Q: The target is a WD40 repeat domain-containing protein from Planctomycetota, possibly just one domain of it: MAKGKLVQELKEPHSDTVFGLQFSPDSTQLASCAADKLVRVWDVESGREIRKFEGHTHHVLDVAWKPDGKQLVSAGADNVLKVWDMASGEQVRTIPAHSKQVTSLRFQGTSVNVVSCGGDAQVKMFNVDNGGNVRNFPNQGDFQYSVSLPKDGSLVAAGGQDSVIRIWGTNDGQLKKQITPPGPPVTAQAKAN

The starting binder is a nanobody: EVQLLESGGGLVQPGGSLRLSCAASGRTIGNYDVAWFRQAPGKERELVSEILPRGITYYADSVKGRFTISRDNSKNTLYLQMNSLKPEDTAVYYCNADRVVGGKRLDYWGQGTLVTVSS

Backbone model:
């Protein structure tokens, strides 16, 4: 039976819990984010640090590459998204995206639009080139832990504390489906009076 | 409705230890973001420690390594173990429980407990 083989170990790791990782679109680089408030970028082949991005004032909970591979977006427990430029090594933008922790982000296909969710139960889409709020996805739920989109970017799915998975149309913001735990509501059974 | 009541404050010498408790009543707080804040005289309230999603803890740089946050859901109680106390730790310590559900923010604060670190 085959076992996984260690290919590389990064020599200067984050000093606290790593919350997110993503390979660059060309697979040559790896972005990481952690409780030490840093976003870091590593060369996959050499294991050497290429970039270290400082600016978040709390844990960095997720990170994603812009589809062109030239910028990164990070989600902080400081309630913001930050945009970082690989060529300059500097922050480009802070987006005040949420009123509580930003827990997850994913790009819509190959566009410049990122969808984020967070502890304020919100699911929102932003244009990272100008910081504009493109769309909100109405949610009456709870703390959101994760957001995902299919490759064509046509849908947004989010899930969190209430165990409900909600799916919206990305371009119209309309709730298409909810996936709930099985079983009838107790209140429905009690209405026979 | 949640009521939060801090206890365990008091006068302690530098280098000493205290354990703060925050008892919650009314509803369980197991699904809330929970935190300790402090406010020294003449200063703004600052975050000391919190328990984030999935149980991961945060500590302000000034207390990291000396303070430990924990929660006991069976007792509906949040704790702060404070070791190696310094005069700059003198403050009123507040417990916080915060959650967004059903489109509403549920943000509760205790009345605070005074910690004085002096010889």
């Amino acid at each position: 039976m085959a076992k996984g083989k260690l290919v590389q170990e990064l020599k200067e790791p984050h000093s606290d819990t790593v919350f997110g990782l993503q390979f660059s679109p060309d697979s040559t680089q790896l972005a990481s984010c952690a409780a030490d408030k840093l976003v870091r970028v590593w060369d996959v082949e050499s294991g050497r640090e290429i970039r270290k991005f400082e600016g978040h004032t709390h844990h960095v909970l997720d990170v994603a590459w812009k589809p062109d591979g030239k910028q990164l977006v990070s989600a902080g427990a400081d309630n913001v998204l930050k945009v970082w430029d690989m060529a300059s090594g500097e922050q480009v933008r802070t987006i005040p995206a949420h009123s509580k922790q930003v827990t997850s982000l994913r790009f819509q296909g190959t566009s410049v639009n990122v969808v984020s969710c967070g502890g304020d139960a919100q699911v929102k889409m932003f244009n990272v080139d100008n910081g504009g709020n493109v769309r909100n996805f109405p949610n009456q739920g709870d703390f959101q832990y994760s957001v995902s989109l299919p490759k064509d970017g046509s849908l947004v799915a989010a899930g969190g504390q209430d165990s409900v998975i909600r799916i919206w149309g990305t371009n119209d913001g309309q709730l298409k489906k909810q996936i709930t735990p099985p079983g009838p509501p107790v209140t429905a059974q009690a209405k026979a009076n | 409705e949640v009521q939060l009541l801090e206890s365990g404050g008091g006068l302690v010498q530098p280098g000493g230890s205290l354990r703060l408790s925050c008892a919650a009543s009314g509803r369980t707080i197991g699904n809330y973001d929970v935190a300790w804040f402090r406010q020294a005289p003449g200063k703004e309230r600052e975050l000391v420690s919190e328990i984030l999603p999935r149980g991961i803890t945060y500590y302000a740089d000034s207390v990291k390594g000396r303070f430990t946050i924990s929660r006991d859901n069976s007792k509906n109680t949040l704790y702060l173990q404070m070791n190696s106390l310094k005069p700059e730790d003198t403050a009123v310590y507040y417990c916080n429980a915060d959650r967004v559900v059903g489109g509403k923010r549920l943000d509760y604060w205790g009345q605070g407990t005074l910690v004085t670190v002096s010889s």

Where do they meet?

A: All structures and binding outcomes here are computed predictions, with nothing measured experimentally. Numbering runs sequentially along each chain, without an antibody scheme.

The binder's CDR2 loop rests against target Phe19, His58, His59, Phe143 and Tyr145. CDR1 and CDR3 form salt bridges with target Lys100, and CDR3 also follows the target loop from Gln140 to Asp142. The framework adds salt bridges to target Asp16 and Lys37.

Q: What do the binder replacements Leu52Ile and Leu106Tyr do?

A: They are predicted to be advantageous, and both carry forward. In CDR2, Leu52 grazes target His58, His59 and Gln101, while isoleucine grazes only Gln101. Binder Glu50 switches its hydrogen bond from target His58 to Gln101. Position 106 in CDR3 has no lasting contact either way, so the contacts do not clearly explain the gain.

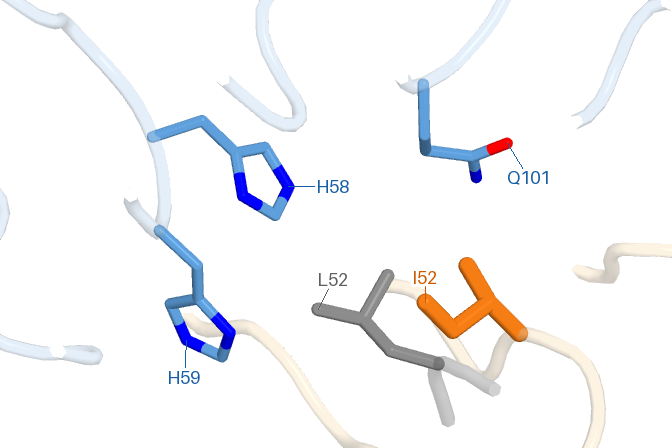
Leu52Ile near target His58, His59 and Gln101, with the old side chain gray, the new one orange and target residues blue. These views use one predicted model apiece and draw its polar contacts as dashes; a bond that most other predictions lack is treated as absent in the text.

Q: What about Asn31Leu in CDR1?

A: It is predicted to be tolerated, with no real change, and is not kept. Leucine lies against target Gln161, which asparagine only brushes, and binder Glu50 returns to target His58.

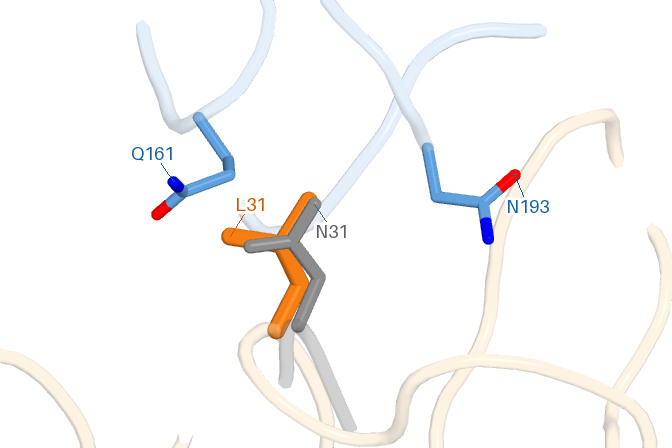
Asn31Leu beside target Gln161 and Asn193.

Q: And Ile52Leu with Pro53Leu?

A: This variant is expected to hurt. Binder Pro53 sits against target Phe143 and Tyr145, but after the change the binder cannot be placed reliably. Leu52 is simply the starting residue, so a poor fit of leucine at 53 is plausible.

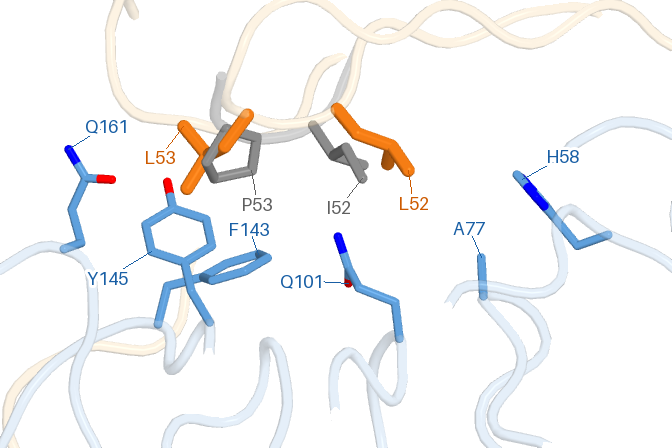
Pro53Leu and Ile52Leu near target Gln101, Phe143 and Tyr145.

Q: How does Pro53Gly fare?

A: It is expected to help and joins the best design so far. Glycine only skims target Phe143 and Tyr145, but binder Ile52 now settles against target Gln101, and binder Glu50 bonds to target His58 instead of Gln101. Removing the proline ring may let CDR2 seat itself better.

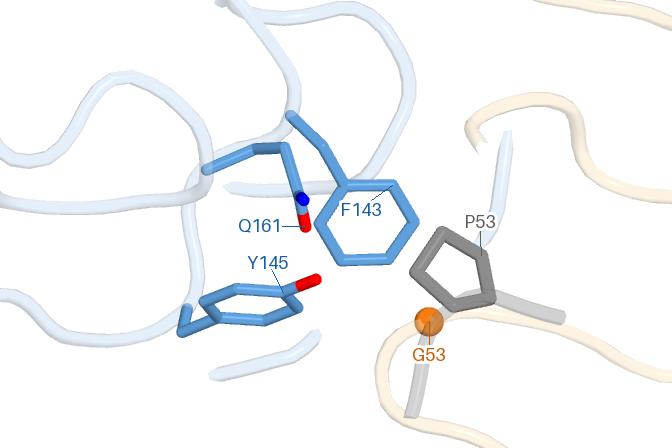
Pro53Gly beside target Phe143, Tyr145 and Gln161.

Q: What happens with Arg99Asn and Tyr106Leu?

A: The pair is predicted to be very damaging, leaving no dependable binding arrangement. Asparagine lacks the charge behind binder Arg99's salt bridge to target Asp142. That loss is a likely cause, though the reversal at 106 may contribute.

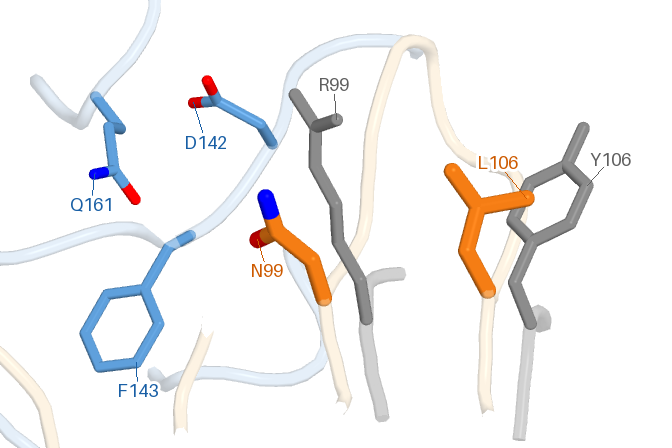
Arg99Asn and Tyr106Leu with target Asp142, Phe143 and Gln161.

Q: And Asp98Tyr with Arg105Tyr?

A: These are expected to hurt badly. Binder Asp98 forms a salt bridge with target Lys100, while binder Arg105 lies along that lysine and hydrogen-bonds to the backbone of target Ser99. The variant's placement is uncertain, perhaps because neutral rings cannot reproduce these interactions.

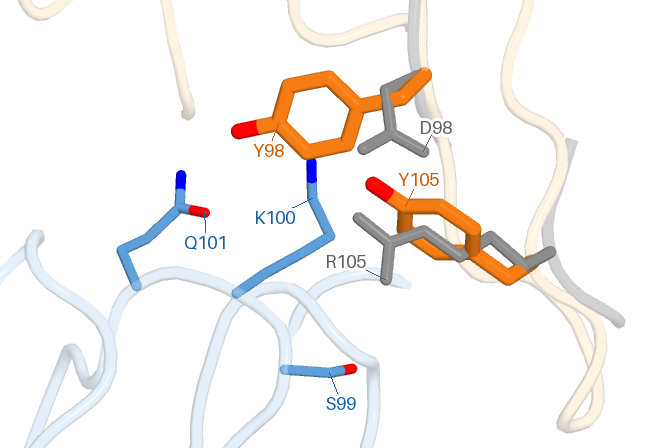
Arg105Tyr and Asp98Tyr, laid onto the earlier design's pose, near target Ser99, Lys100 and Gln101.

Q: What does Arg105Lys do alone?

A: It is predicted to be damaging. Lysine keeps the charge but holds neither target Ser99 nor Lys100. This suggests that arginine's reach and flat, hydrogen-bonding tip matter, even beside another positive charge.

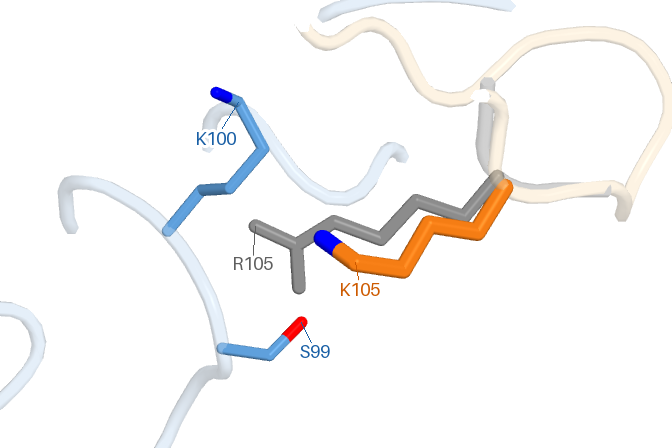
Arg105Lys beside target Ser99 and Lys100.

Q: How about Gly53Val with Gly102Ser?

A: Together they are expected to hurt greatly, and no clear docking emerges. Binder Gly102 makes backbone hydrogen bonds with target Gln140 and Gly141. A side chain might distort that pairing, or valine might crowd CDR2.

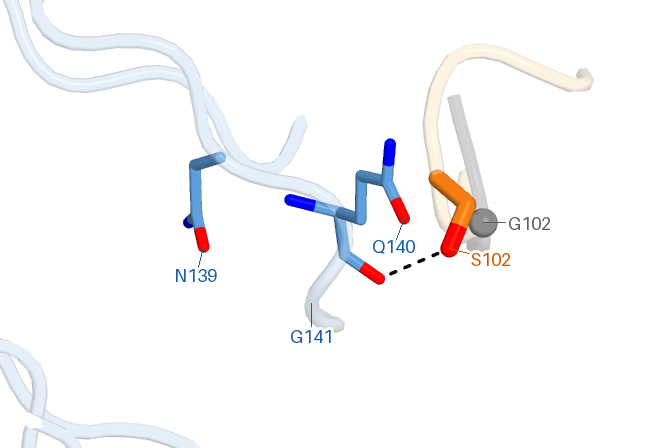
Gly102Ser beside target Asn139, Gln140 and Gly141.

Q: And Tyr58Val with Gly102Phe?

A: This variant is predicted to be severely damaging, with no trustworthy placement. Binder Tyr58 rests on target His58 and His59, which valine may be too short to cover. Phenylalanine could also disrupt the CDR3 backbone pairing.

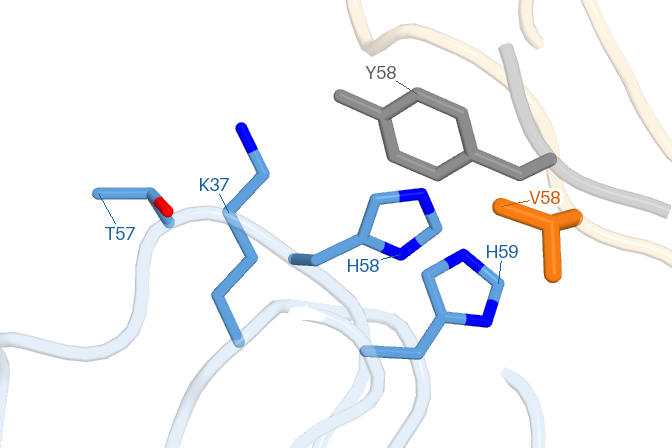
Tyr58Val near target Lys37, His58 and His59.

Q: What comes of Asp33Glu with Gly53Arg?

A: They are expected to hurt a great deal. Binder Glu33 keeps aspartate's links to target Lys100 and Gln101 and adds Phe143. Binder Arg53 gains a salt bridge to target Asp142 and leans on Phe143 and Tyr145. However, binder Ile52 loses its packing against target Gln101, so the longer side chains may gain contacts at the cost of overall fit.

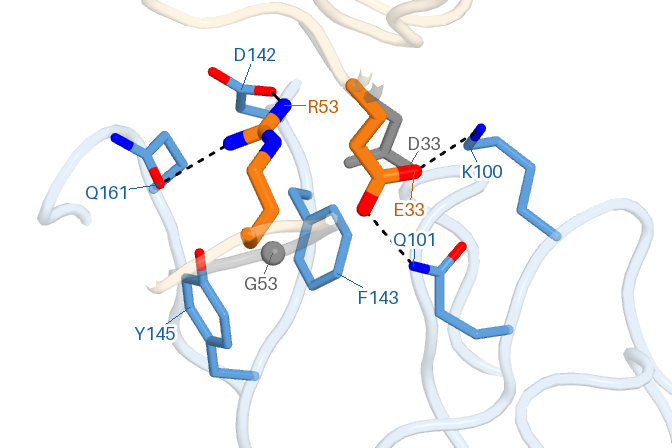
Asp33Glu and Gly53Arg among target Lys100, Gln101, Asp142, Phe143 and Tyr145.

Q: What about Asp33Val with Arg105Gln?

A: The combination is predicted to be highly damaging, and the binder's position becomes unclear. Both original residues touch target Lys100, and valine cannot supply Asp33's salt bridge. Either replacement could be responsible.

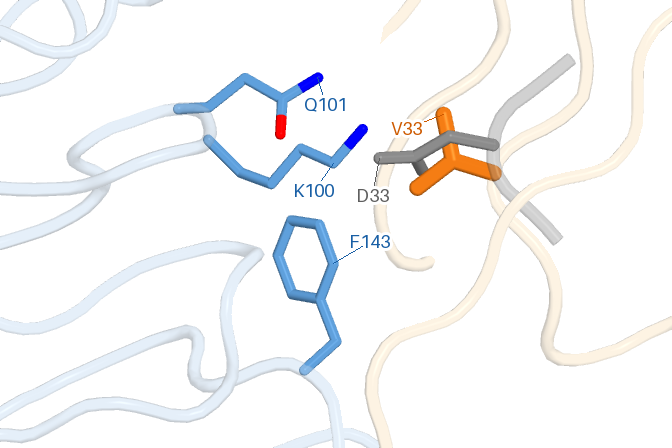
Asp33Val beside target Lys100, Gln101 and Phe143.

Q: And Gly103Leu?

A: On its own it is expected to hurt severely. Binder Gly103 only brushes target Gln140, yet the variant finds no convincing fit. The CDR3 loop may need a backbone shape that glycine adopts easily.

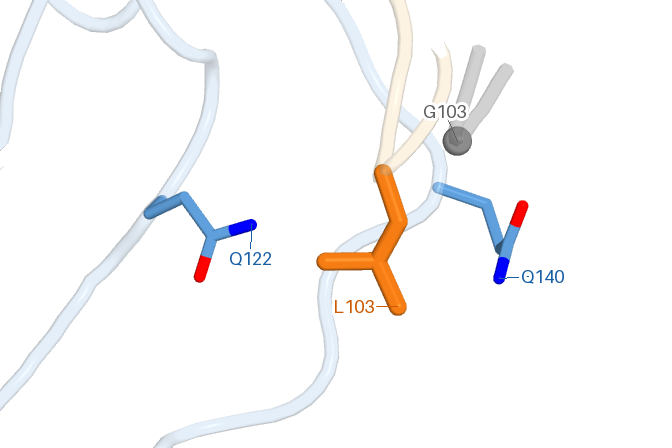
Gly103Leu, laid onto the earlier design's pose, near target Gln122 and Gln140.

Q: How do Asp98Glu and Val100Phe fare?

A: They are predicted to be very damaging. Binder Glu98 retains the salt bridge to target Lys100. Binder Val100 fits against target Asp120 and Ala121, whereas phenylalanine trades Ala121 for Lys100, and binder Arg105 leaves that lysine. Extra bulk may rearrange this cluster.

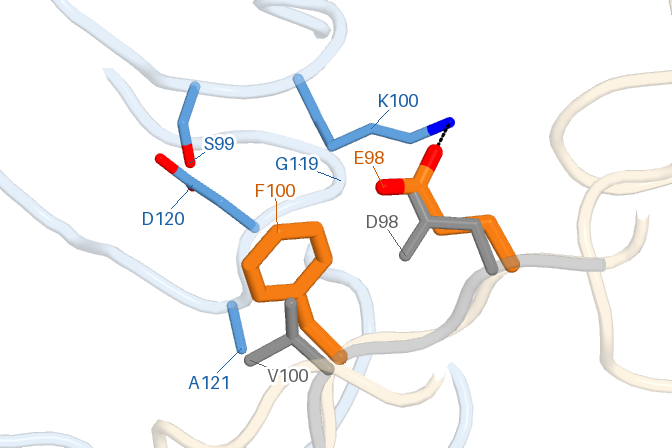
Val100Phe and Asp98Glu near target Lys100, Asp120 and Ala121.

Q: What if Asp98Glu comes with Thr57Lys?

A: That is also expected to hurt badly. Binder position 57 grazes target His59 either way, and the salt bridge at 98 survives. Again, binder Val100 loses target Ala121 and binder Arg105 loses target Lys100. The repetition points to glutamate's extra length, although no variant isolates it.

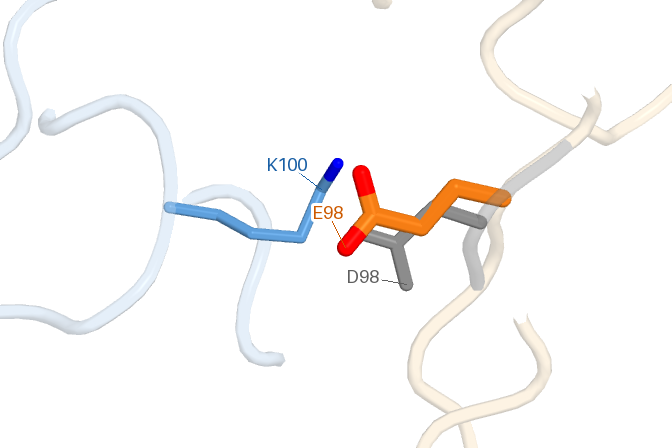
Asp98Glu beside target Lys100.

Q: And Arg54Val with Tyr58Arg?

A: These are predicted to be strongly damaging, leaving the docking unresolved. Binder Arg54 lies against target Tyr145, which valine may not reach, while arginine at 58 removes the ring that covers target His58 and His59.

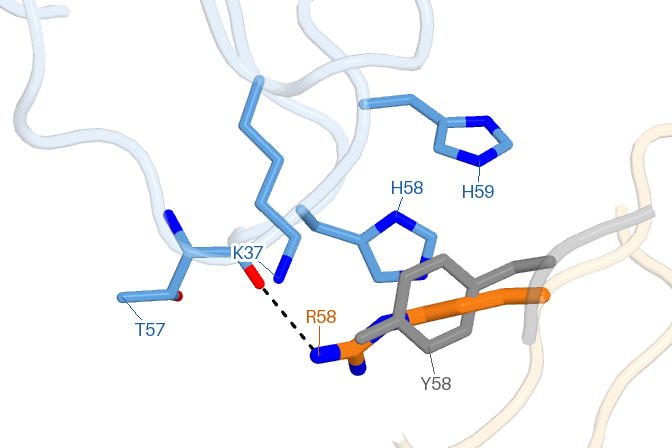
Tyr58Arg near target Lys37, His58 and His59.

Q: What do Asn31Leu and Ile52Phe do together?

A: They are predicted to be highly advantageous, and both are kept. Where binder Ile52 meets only target Gln101, phenylalanine also reaches His58, His59, Leu61 and Ala77. Binder Leu31 gains contact with target Gln161, binder Asp33 meets target Phe143, and binder Asp98 adds a backbone hydrogen bond to target Lys100. Since Asn31Leu alone makes little difference in an earlier design, the ring filling this partly hydrophobic patch probably contributes most.

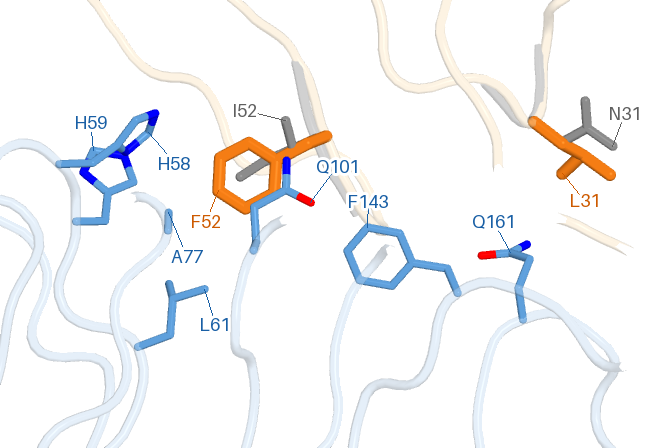
Ile52Phe and Asn31Leu among target His58, His59, Leu61, Ala77, Gln101 and Gln161.

Q: How about Asp33Thr?

A: It is expected to hurt. Neutral threonine loses the salt bridge to target Lys100, and that lysine also loses binder Asp98's backbone bond and binder Arg105's packing. Aspartate appears to help organize the cluster.

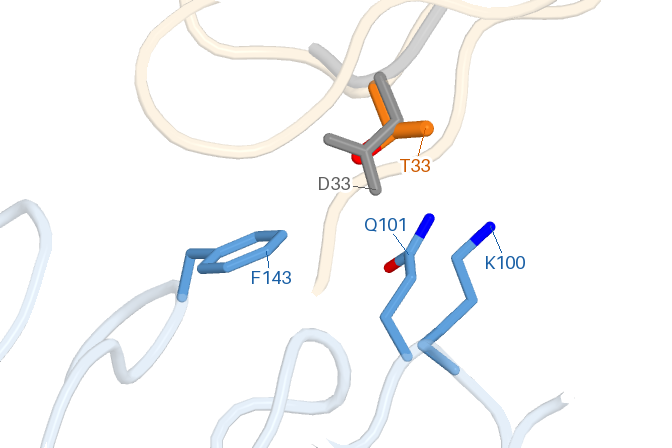
Asp33Thr beside target Lys100, Gln101 and Phe143.

Q: And Asp33Gly with Gly53Ile?

A: This pair is predicted to be severely damaging, with no reliable complex. Glycine cannot pair with the charge of target Lys100, and isoleucine may crowd target Phe143 and Tyr145. Their effects cannot be separated.

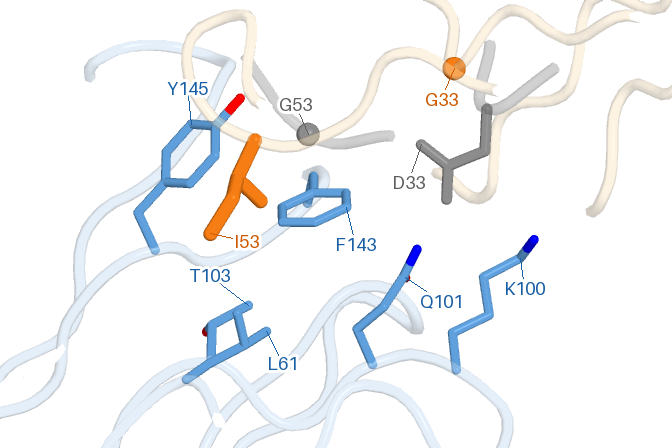
Gly53Ile and Asp33Gly near target Lys100, Gln101, Phe143 and Tyr145.

Q: Which design is best overall?

A: The one carrying Asn31Leu, Leu52Phe, Pro53Gly and Leu106Tyr. It is predicted to bind far better than the start, with a confidently modelled interface: EVQLLESGGGLVQPGGSLRLSCAASGRTIGLYDVAWFRQAPGKERELVSEIFGRGITYYADSVKGRFTISRDNSKNTLYLQMNSLKPEDTAVYYCNADRVVGGKRYDYWGQGTLVTVSS

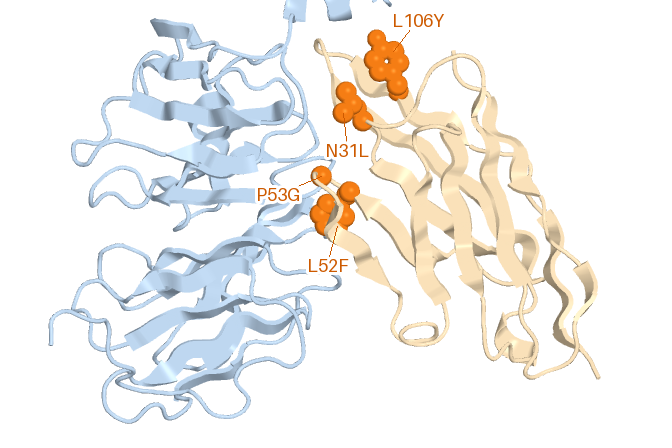
The final complex, with the target pale blue, the binder pale orange and side chains that differ from the start as orange spheres.

Q: What does this target want from a binder?

A: In CDR2, the predictions favor phenylalanine at 52 for the patch around target His58, His59 and Leu61, with glycine beside it at 53. Around target Lys100, they favor short acidic side chains at binder 33 and 98, and arginine at 105. They also favor glycine at binder 103.

Evidence from paired replacements alone supports keeping binder Tyr58 against the target histidines, Arg54 against target Tyr145, Arg99 for target Asp142, compact Val100 by target Ala121, and Gly102 for backbone pairing. The case for Asp98 likewise rests on pairs, and binder Leu31 and Tyr106 show no separate benefit.

The predictions disfavor bulk at binder 53, 102 or 103, and neutralizing or lengthening the acids that hold target Lys100. Preserving a charge or adding a contact does not by itself ensure a better predicted fit.